What a nanobody needs to bind a Bifidobacteriaceae toxin

The target is the toxin component of a Bifidobacteriaceae toxin-antitoxin system, possibly a single domain of it.

Target sequence: MPVCLHPRVLEKRPWLDEKEIVAAWTDAARMLPRQGGYEPDQMLAVGWDWHGRLTEMIAYAGMEDDEWIIFHVAPARKKFLAEMRFSESEIRQLLGRR

Starting nanobody, numbered sequentially along the chain: QVQLVESGGGLVQPGGSLRLSCAASGFDIDEYDMYWVRQAPGKGPEWLSHMAWENGITKYTDSVKGRFTISRDNAKNTLYLQMNSLKPDDTAVYYCVAEDDRGPNRYYWGQGTQVTVSS

The predicted pose of the binder on its target:
Amino acid sequence: MPVCLHPRVLEKRPWLDEKEIVAAWTDAARMLPRQGGYEPDQMLAVGWDWHGRLTEMIAYAGMEDDEWIIFHVAPARKKFLAEMRFSESEIRQLLGRR
Amino acid sequence: QVQLVESGGGLVQPGGSLRLSCAASGFDIDEYDMYWVRQAPGKGPEWLSHMAWENGITKYTDSVKGRFTISRDNAKNTLYLQMNSLKPDDTAVYYCVAEDDRGPNRYYWGQGTQVTVSS
Repeated sequence: MPVCLHPRVLEKRPWLDEKEIVAAWTDAARMLPRQGGYEPDQMLAVGWDWHGRLTEMIAYAGMEDDEWIIFHVAPARKKFLAEMRFSESEIRQLLGRR
Repeated sequence: QVQLVESGGGLVQPGGSLRLSCAASGFDIDEYDMYWVRQAPGKGPEWLSHMAWENGITKYTDSVKGRFTISRDNAKNTLYLQMNSLKPDDTAVYYCVAEDDRGPNRYYWGQGTQVTVSS
């Protein structure tokens, strides 16, 4: 399964671990094609890091079929989970609060 | 509507200090990567400092490291740049920049504030 990180991810956030990100993407709890006519196509994903924290990821379609280039990685935020169509009660459960 | 308004610029002597402020509206500054960028006449933009939204970790270019400090006050939704030991080469327009990697537009720029360091 072809997935890789855009160089900017680790450049901006050198504390992140590439293997951990790839694992979170590969075993993502949800993926959703991003709406809004992005070119190339974009995919939203949320998955768990190796410390049990929910991670938000965005990728654009690569040149190969089913290839994704992850360009955004961060701790999952409420606004991102809302864009992924989680309900407010699901968001509270996933983030353990509010 | 995302808006960034810089202030605190002015004329200062070499060796002096200034604190720049950047008031943000339309978004919460602890949800965006924040930067300070300056542009001197006839030169390209220089990205001076970065603050990651999620953990507040900061990064500086070598030319300002140790002299400039980026900080934020989330309650006031304001980003700051403390500039010490100013030199004539620091003369430039200083911009506050917000980045949202998840949005269709990646960077939002303020209009800038002029800093002039002169004897």

Every structure and every effect on binding described here comes from computation, not experiment.

1. Would one expect E99T/D101G to bind less well than the baseline, the best design so far? In the binder's CDR3, Glu99 forms salt bridges with target Arg8 and Lys12, and Asp101 rests against target His72. Yes, far weaker binding is predicted. The mutant has no reliable pose. Removing two negative charges beside a basic surface is a plausible cause, though their effects cannot be separated.

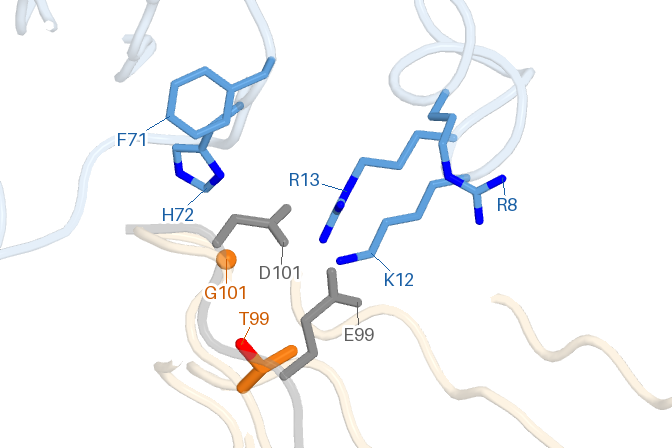
E99T/D101G near target Arg8, Lys12 and His72, with old side chains in gray, new ones in orange and target residues in blue. These views use one predicted model apiece and draw its polar contacts as dashes; the text goes by what most predictions agree on, which may be fewer bonds.

2. Is D100N bad news for binding, given that Asp100 in CDR3 makes no consistent contact with the target? Yes, predicted binding suffers, and the model cannot place the mutant with confidence. No lost contact explains this. Asparagine keeps the size but drops the charge, so longer-range attraction to the target may matter.

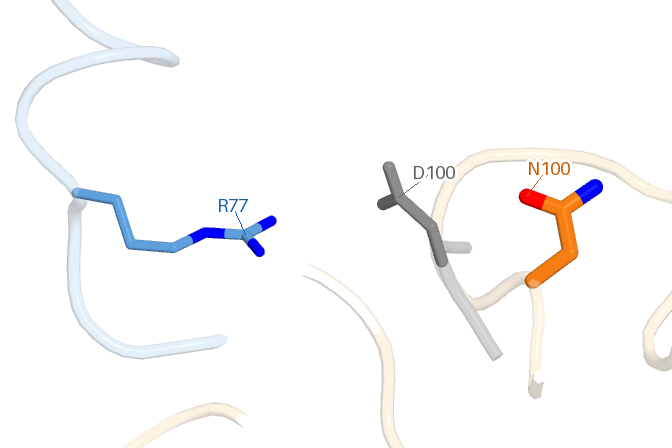
D100N near target Arg77.

3. Is I57S, which replaces a CDR2 isoleucine lying against target Trp15, worth synthesizing for tighter predicted binding? No, it is predicted to bind worse. Its pose is uncertain. Serine offers less nonpolar surface to the tryptophan, but without a dependable structure the cause remains open.

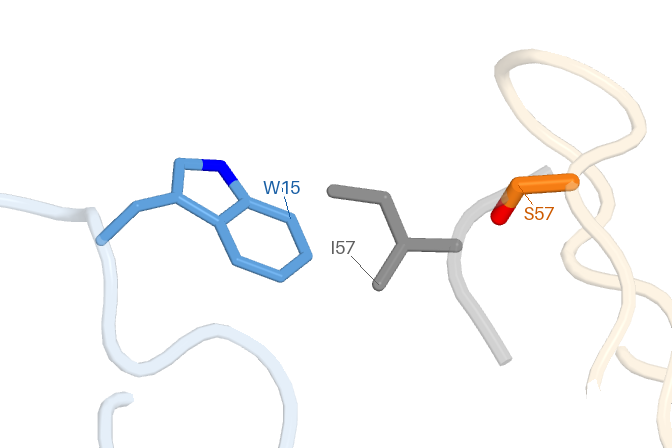
I57S near target Trp15.

4. What does I57N/P104G do to complex formation? Binder Ile57 touches target Trp15, while Pro104 in CDR3 has no regular partner. Complex formation is predicted to be about unchanged, so the baseline stays. Neither new residue engages the target, and the pose moves. Binder Asp33 loses its salt bridges to target Lys12 and Arg13, and binder Ala52 leaves Trp15, while binder Glu31 gains hydrogen bonds with target Lys78 and Lys79. These gains may offset the losses, and the Trp15 contact appears dispensable.

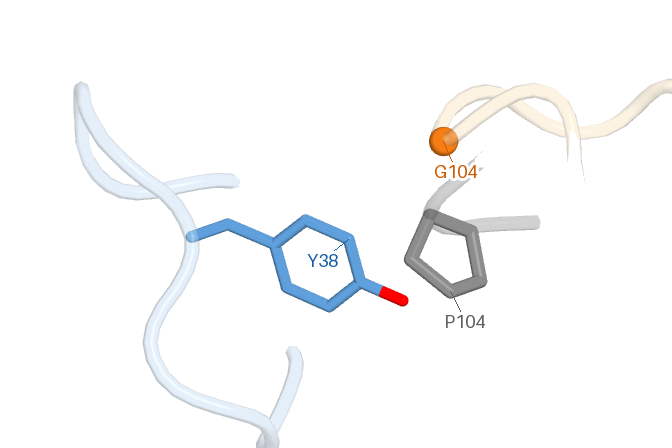
P104G near target Tyr38.

5. Is Y35T/Y107F expected to bind less well than the baseline? Tyr35 in CDR1 only grazes target Lys12, and Tyr107 in CDR3 only grazes target Arg8. No, comparable binding is predicted, and neither substitution is kept. The new residues make no steady contact. Binder Glu31 gains a hydrogen bond to the target's Lys78 backbone and binder Arg102 meets the like-charged target Lys79, while the Trp15 contacts and binder Asp33's bridge to Arg13 disappear. The changes seem to cancel.

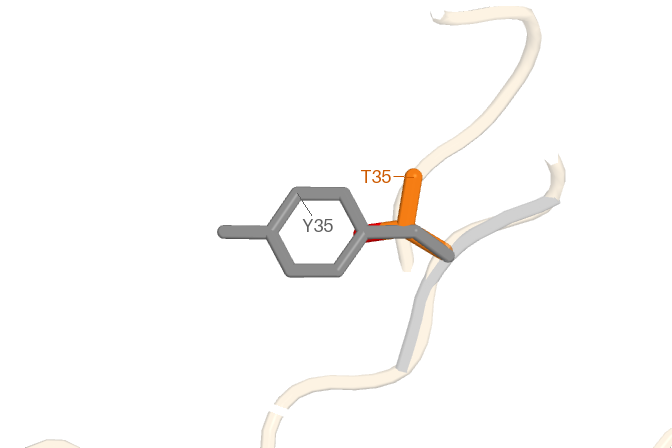
Y35T, with the earlier binder superimposed on the new pose and no target residue near enough to draw.

6. Does E54G/D101E spell trouble for binding? Glu54 in CDR2 lies against target Arg13 and Pro75 and forms a salt bridge with the arginine; binder Asp101 touches target His72. Yes, predicted binding falls, and no trustworthy pose emerges. D101E preserves its charge whereas E54G removes a whole side chain, making the latter the likelier culprit, though this pair cannot prove it.

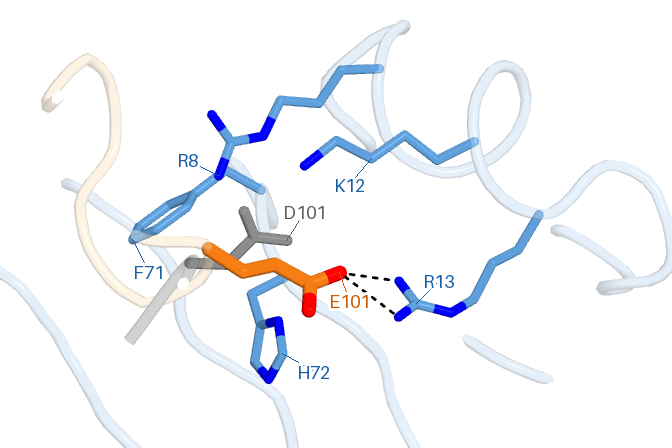
D101E near target Lys12, Arg13 and His72.

7. If tighter predicted binding is the goal, is W53D worth making? Trp53 in CDR2 covers target Ala74, Pro75 and Arg77. No, it is predicted to bind worse, with no settled pose. Aspartate could in principle pair with the arginine, but it probably cannot replace a broad ring spread over all three residues.

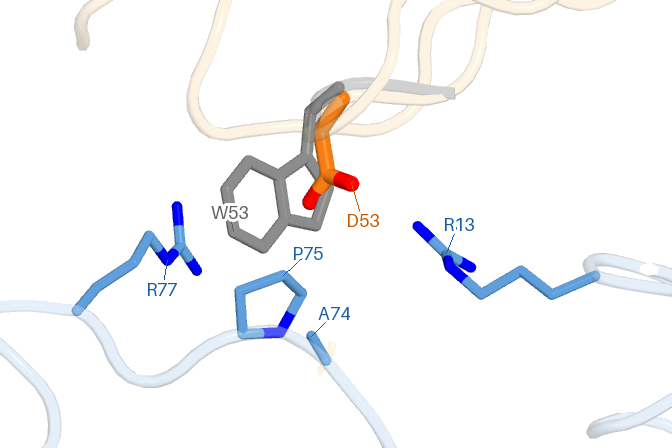
W53D, laid onto the earlier design's pose, near target Ala74, Pro75 and Arg77.

8. How does complex formation respond to D33G, which removes a CDR1 aspartate bridging to target Lys12 and Arg13? It is predicted to be disfavored, and the mutant's placement is unreliable. Lost charge or a looser loop could be responsible. The bridges alone may not explain it, since I57N/P104G keeps the aspartate and loses both without a clear penalty.

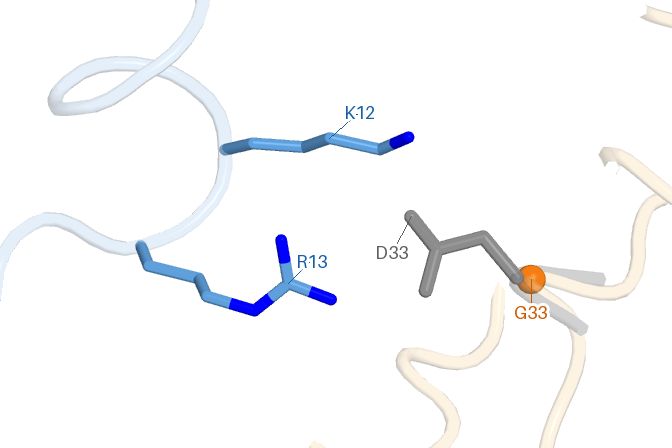
D33G near target Lys12 and Arg13.

9. Should Y32F/I57L/E99S be expected to bind less well than the baseline? Tyr32 in CDR1 has no stable contact, binder Ile57 touches target Trp15, and binder Glu99 pairs with target Arg8 and Lys12. Yes, weaker binding is predicted. The model finds no convincing pose. Both mutants that neutralize Glu99 fare poorly, which suggests its charge helps, but neither tests it alone.

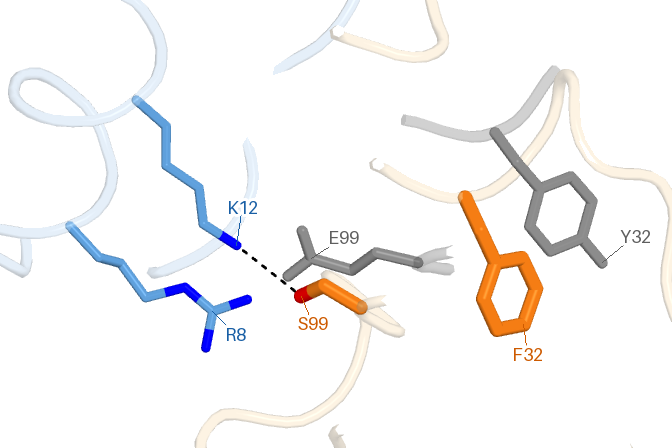
Y32F and E99S, shown with target Arg8 and Lys12.

10. Is A52Q/W53D bad news? In CDR2, Ala52 touches target Trp15, and Trp53 lies across target Ala74, Pro75 and Arg77. Yes, modelled binding drops, and the pose is again uncertain. W53D is unfavorable by itself and could account for the result, so little can be said about glutamine at 52.

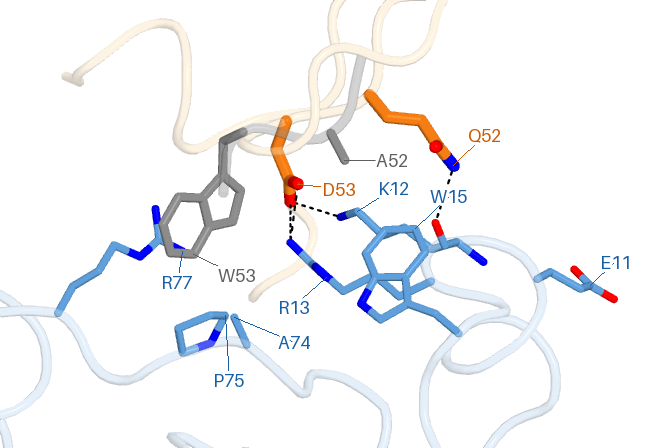
A52Q/W53D near target Trp15, Ala74, Pro75 and Arg77.

11. Do the predictions make R102W/P104V worth synthesizing as a tighter binder? Arg102 in CDR3 hydrogen-bonds through its backbone to target Arg34, touches Ile58 and His72, and sits near the like-charged Arg77; binder Pro104 has no steady partner. Probably not; predicted binding looks unchanged, and the baseline stands. Trp102 keeps the backbone bond but lies against target Arg77, Lys79 and Phe80, while Val104 reaches target Tyr38. Relief of repulsion and new packing may merely make up for leaving Ile58 and His72.

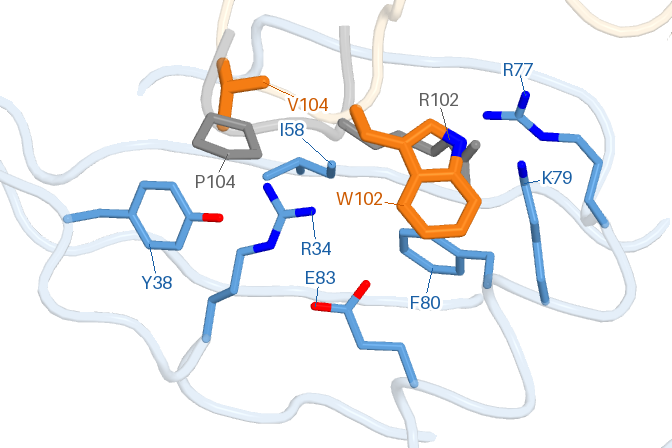
R102W/P104V near target Arg34, Tyr38, Arg77, Lys79 and Phe80.

12. What is the outlook for complex formation with A52S/D100V/G103D? Binder Ala52 touches target Trp15, Asp100 has no consistent contact, and Gly103 in CDR3 just brushes target Arg34. Complex formation is predicted to be disfavored. With no dependable pose, contacts offer no explanation. The loss of Asp100's charge echoes D100N, but any of the three substitutions could contribute.

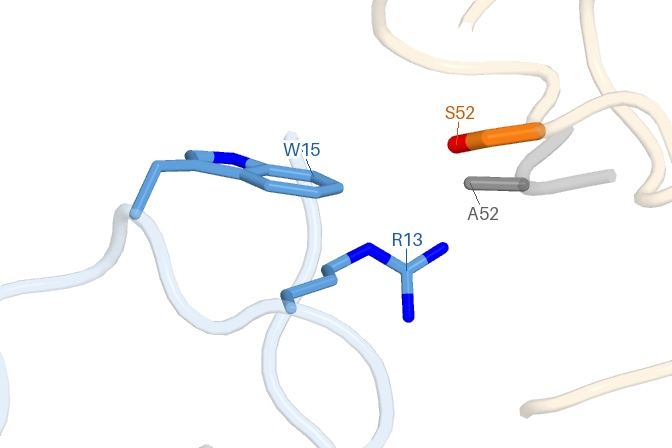
A52S near target Arg13 and Trp15.

13. Is Y107G, which removes a CDR3 ring that only skims target Arg8, expected to bind less well than the baseline? No, better binding is predicted, and this mutant becomes the baseline. Gly107 makes no steady contact itself. Binder Tyr35 now hydrogen-bonds to target Arg8, and binder Asp101 gains a salt bridge and a backbone hydrogen bond with target Arg34, as binder Arg102 loses its bond there. The benefit seems indirect: a smaller, more flexible residue may let the loop settle differently.

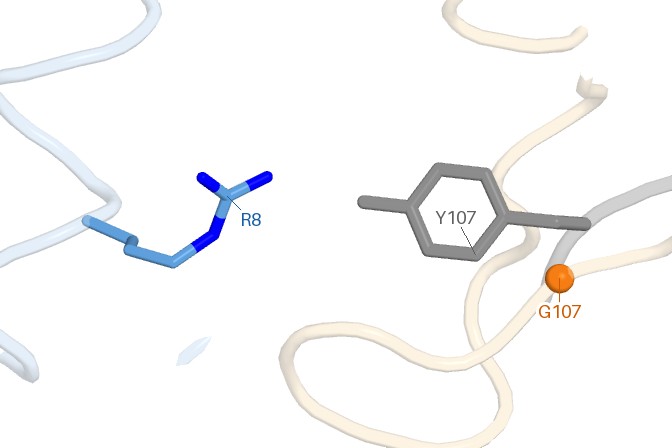
Y107G near target Arg8.

14. Is M34L/R102V/G103E bad news for binding? Met34 in the binder's CDR1 has no regular target contact. Binder Arg102 now touches target Tyr38 and bonds through its backbone to Gln42, and binder Gly103 grazes target Gln42 and Phe71. No, it is good news: predicted binding rises, and all three substitutions join the baseline. In a shifted pose, Val102 nestles against target Ile58 and His72 with a backbone hydrogen bond to Arg34, and Glu103 touches and hydrogen-bonds to target Tyr38. Leu34 stays out of contact. Binder Glu31 gains bonds to target Arg77 and Lys78, while binder Asp33 loses its salt bridges and Tyr35 its bond to Arg8. A more negative loop plausibly suits this basic surface, but no one substitution can take the credit.

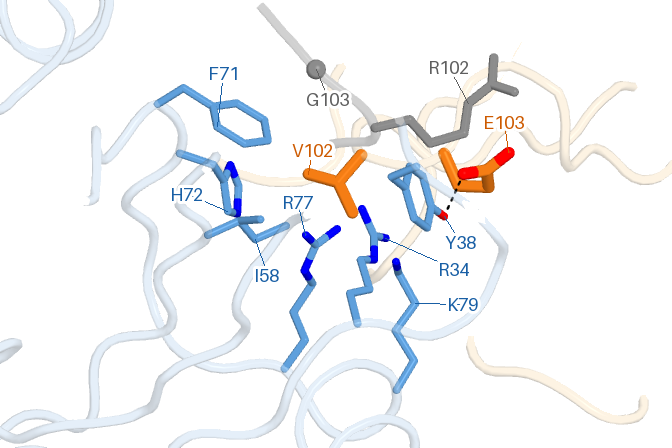
R102V/G103E near target Arg34, Tyr38, Ile58 and His72.

15. Is E54N worth synthesizing for tighter predicted binding, given that binder Glu54 forms a salt bridge with target Arg13 and touches Pro75? No, it is predicted to bind far worse. Asn54 makes only glancing contact with Arg13. This single substitution suggests that glutamate's charge, its reach or both are important here, in keeping with E54G/D101E.

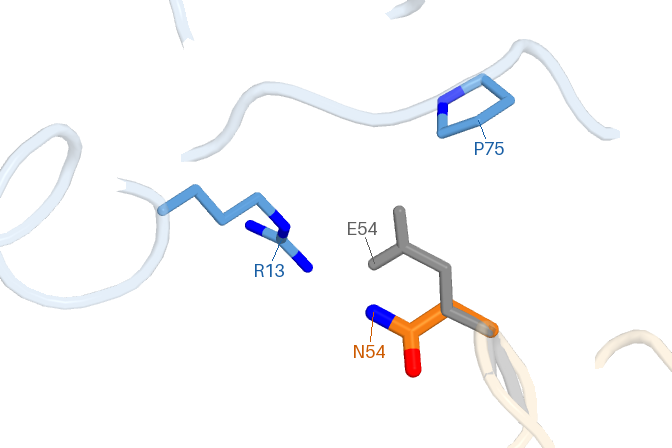
E54N near target Arg13 and Pro75.

16. What should D28K/D101Y do to complex formation? Asp28 in CDR1 lightly touches target Lys78, and binder Asp101 now pairs with target Arg77. Complex formation is predicted to be disfavored. Lys28 finds no partner, while Tyr101 lies against target Phe71 and His72 and bonds through its backbone to Arg34. The pose shifts, restoring binder Asp33's salt bridges but costing binder Glu31 contacts with target Arg77 and Lys78. Both substitutions make the binder more positive, which probably suits this target poorly.

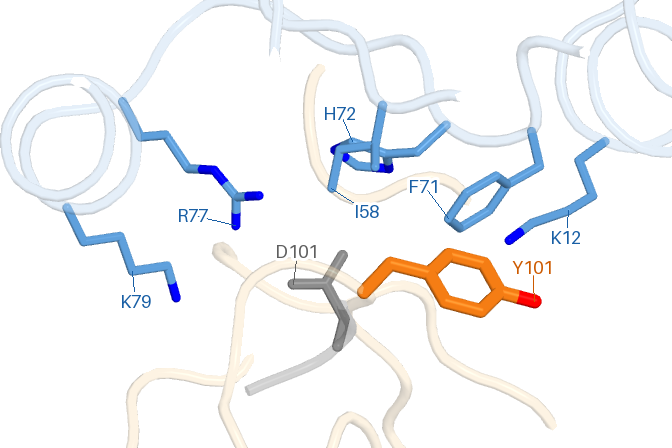
D101Y near target Phe71, His72 and Arg77.

17. Would one expect A52F/D101E to bind less well than the baseline? Binder Ala52 now has no steady contact, and Asp101 forms a salt bridge with target Arg77. No, better binding is expected, and both substitutions enter the baseline. Phe52 rests against target Lys12, Glu101 bridges to target Lys12 and Arg13, and binder Asp100 takes over Arg77. The longer acid and added ring may together engage more of the basic surface. D101E also appears in an earlier, unfavorable pair with E54G, so its own share is unknown.

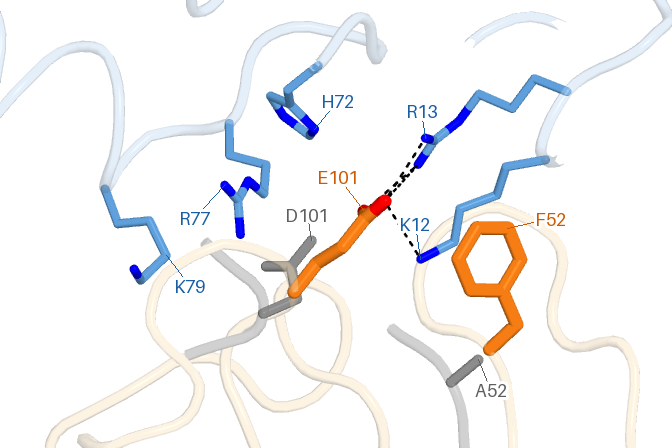
A52F/D101E near target Lys12, Arg13 and Arg77.

18. Does E54Y/V102D mean trouble? Binder Glu54 pairs with target Arg13 and touches Pro75; binder Val102 sits against target Ile58 and His72, with a backbone bond to Arg34. Yes, predicted binding suffers badly. Tyr54 lies against target Arg13 and Trp15 without a salt bridge. Asp102 bridges to target Arg34 and Arg77 but approaches the like-charged target Glu56. Binder Phe52 loses target Lys12, and binder Glu103 trades a salt bridge with Arg34 for packing. Losing Glu54 may be explanation enough, given E54N, though an acid at 102 could add to the cost.

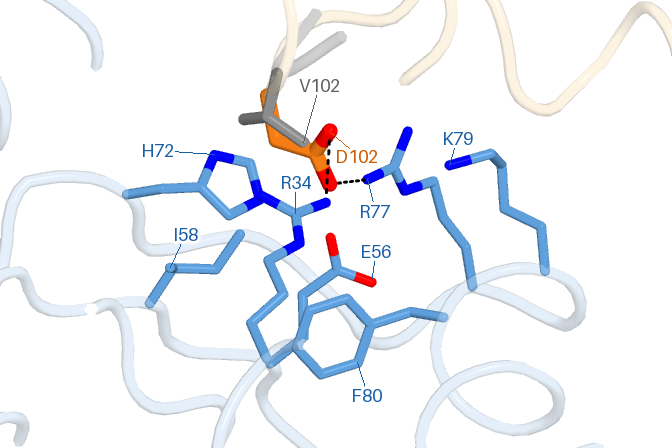
V102D near target Arg34, Glu56, Ile58, His72 and Arg77.

The best design overall comes from mutant 17 and carries M34L/A52F/D101E/R102V/G103E/Y107G. It is predicted to bind far better than the starting nanobody, and its modelled interface is moderately confident.

Final sequence: QVQLVESGGGLVQPGGSLRLSCAASGFDIDEYDLYWVRQAPGKGPEWLSHMFWENGITKYTDSVKGRFTISRDNAKNTLYLQMNSLKPDDTAVYYCVAEDEVEPNRGYWGQGTQVTVSS

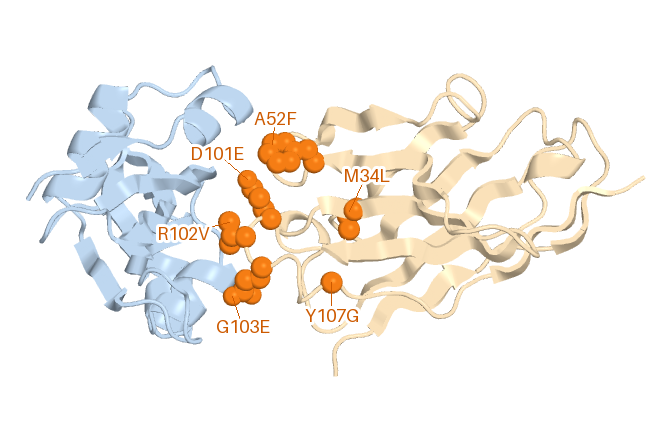
The whole final complex, with the target in pale blue, the binder in pale orange and side chains that differ from the start as orange spheres.

What does this target want from a binder? The predictions favor acidic side chains placed to meet its lysines and arginines. The clearest case is binder Glu54, paired with target Arg13. In CDR3, Asp100 meets target Arg77 and Lys79, Glu101 meets Lys12 and Arg13, and Glu103 meets Arg34. Binder Glu31 adds packing and hydrogen bonds along target residues 77 to 79, with binder Tyr32 against Lys79.

Among these charges, the predictions favor a large aromatic at binder position 53, over target Ala74 and Arg77, and a flexible glycine at 107. Phe52 against target Lys12 and a small nonpolar Val102 against Ile58 and His72 also belong to the best design, though each arrives with other substitutions.

The predictions argue against replacing binder Glu54 or Trp53, neutralizing Asp100, or making D33G or I57S, even though positions 33 and 57 make no steady contact in the final model. More tentatively, they discourage removing Glu99, adding positive charge, or putting an acid at 102, close to the target's own Glu56.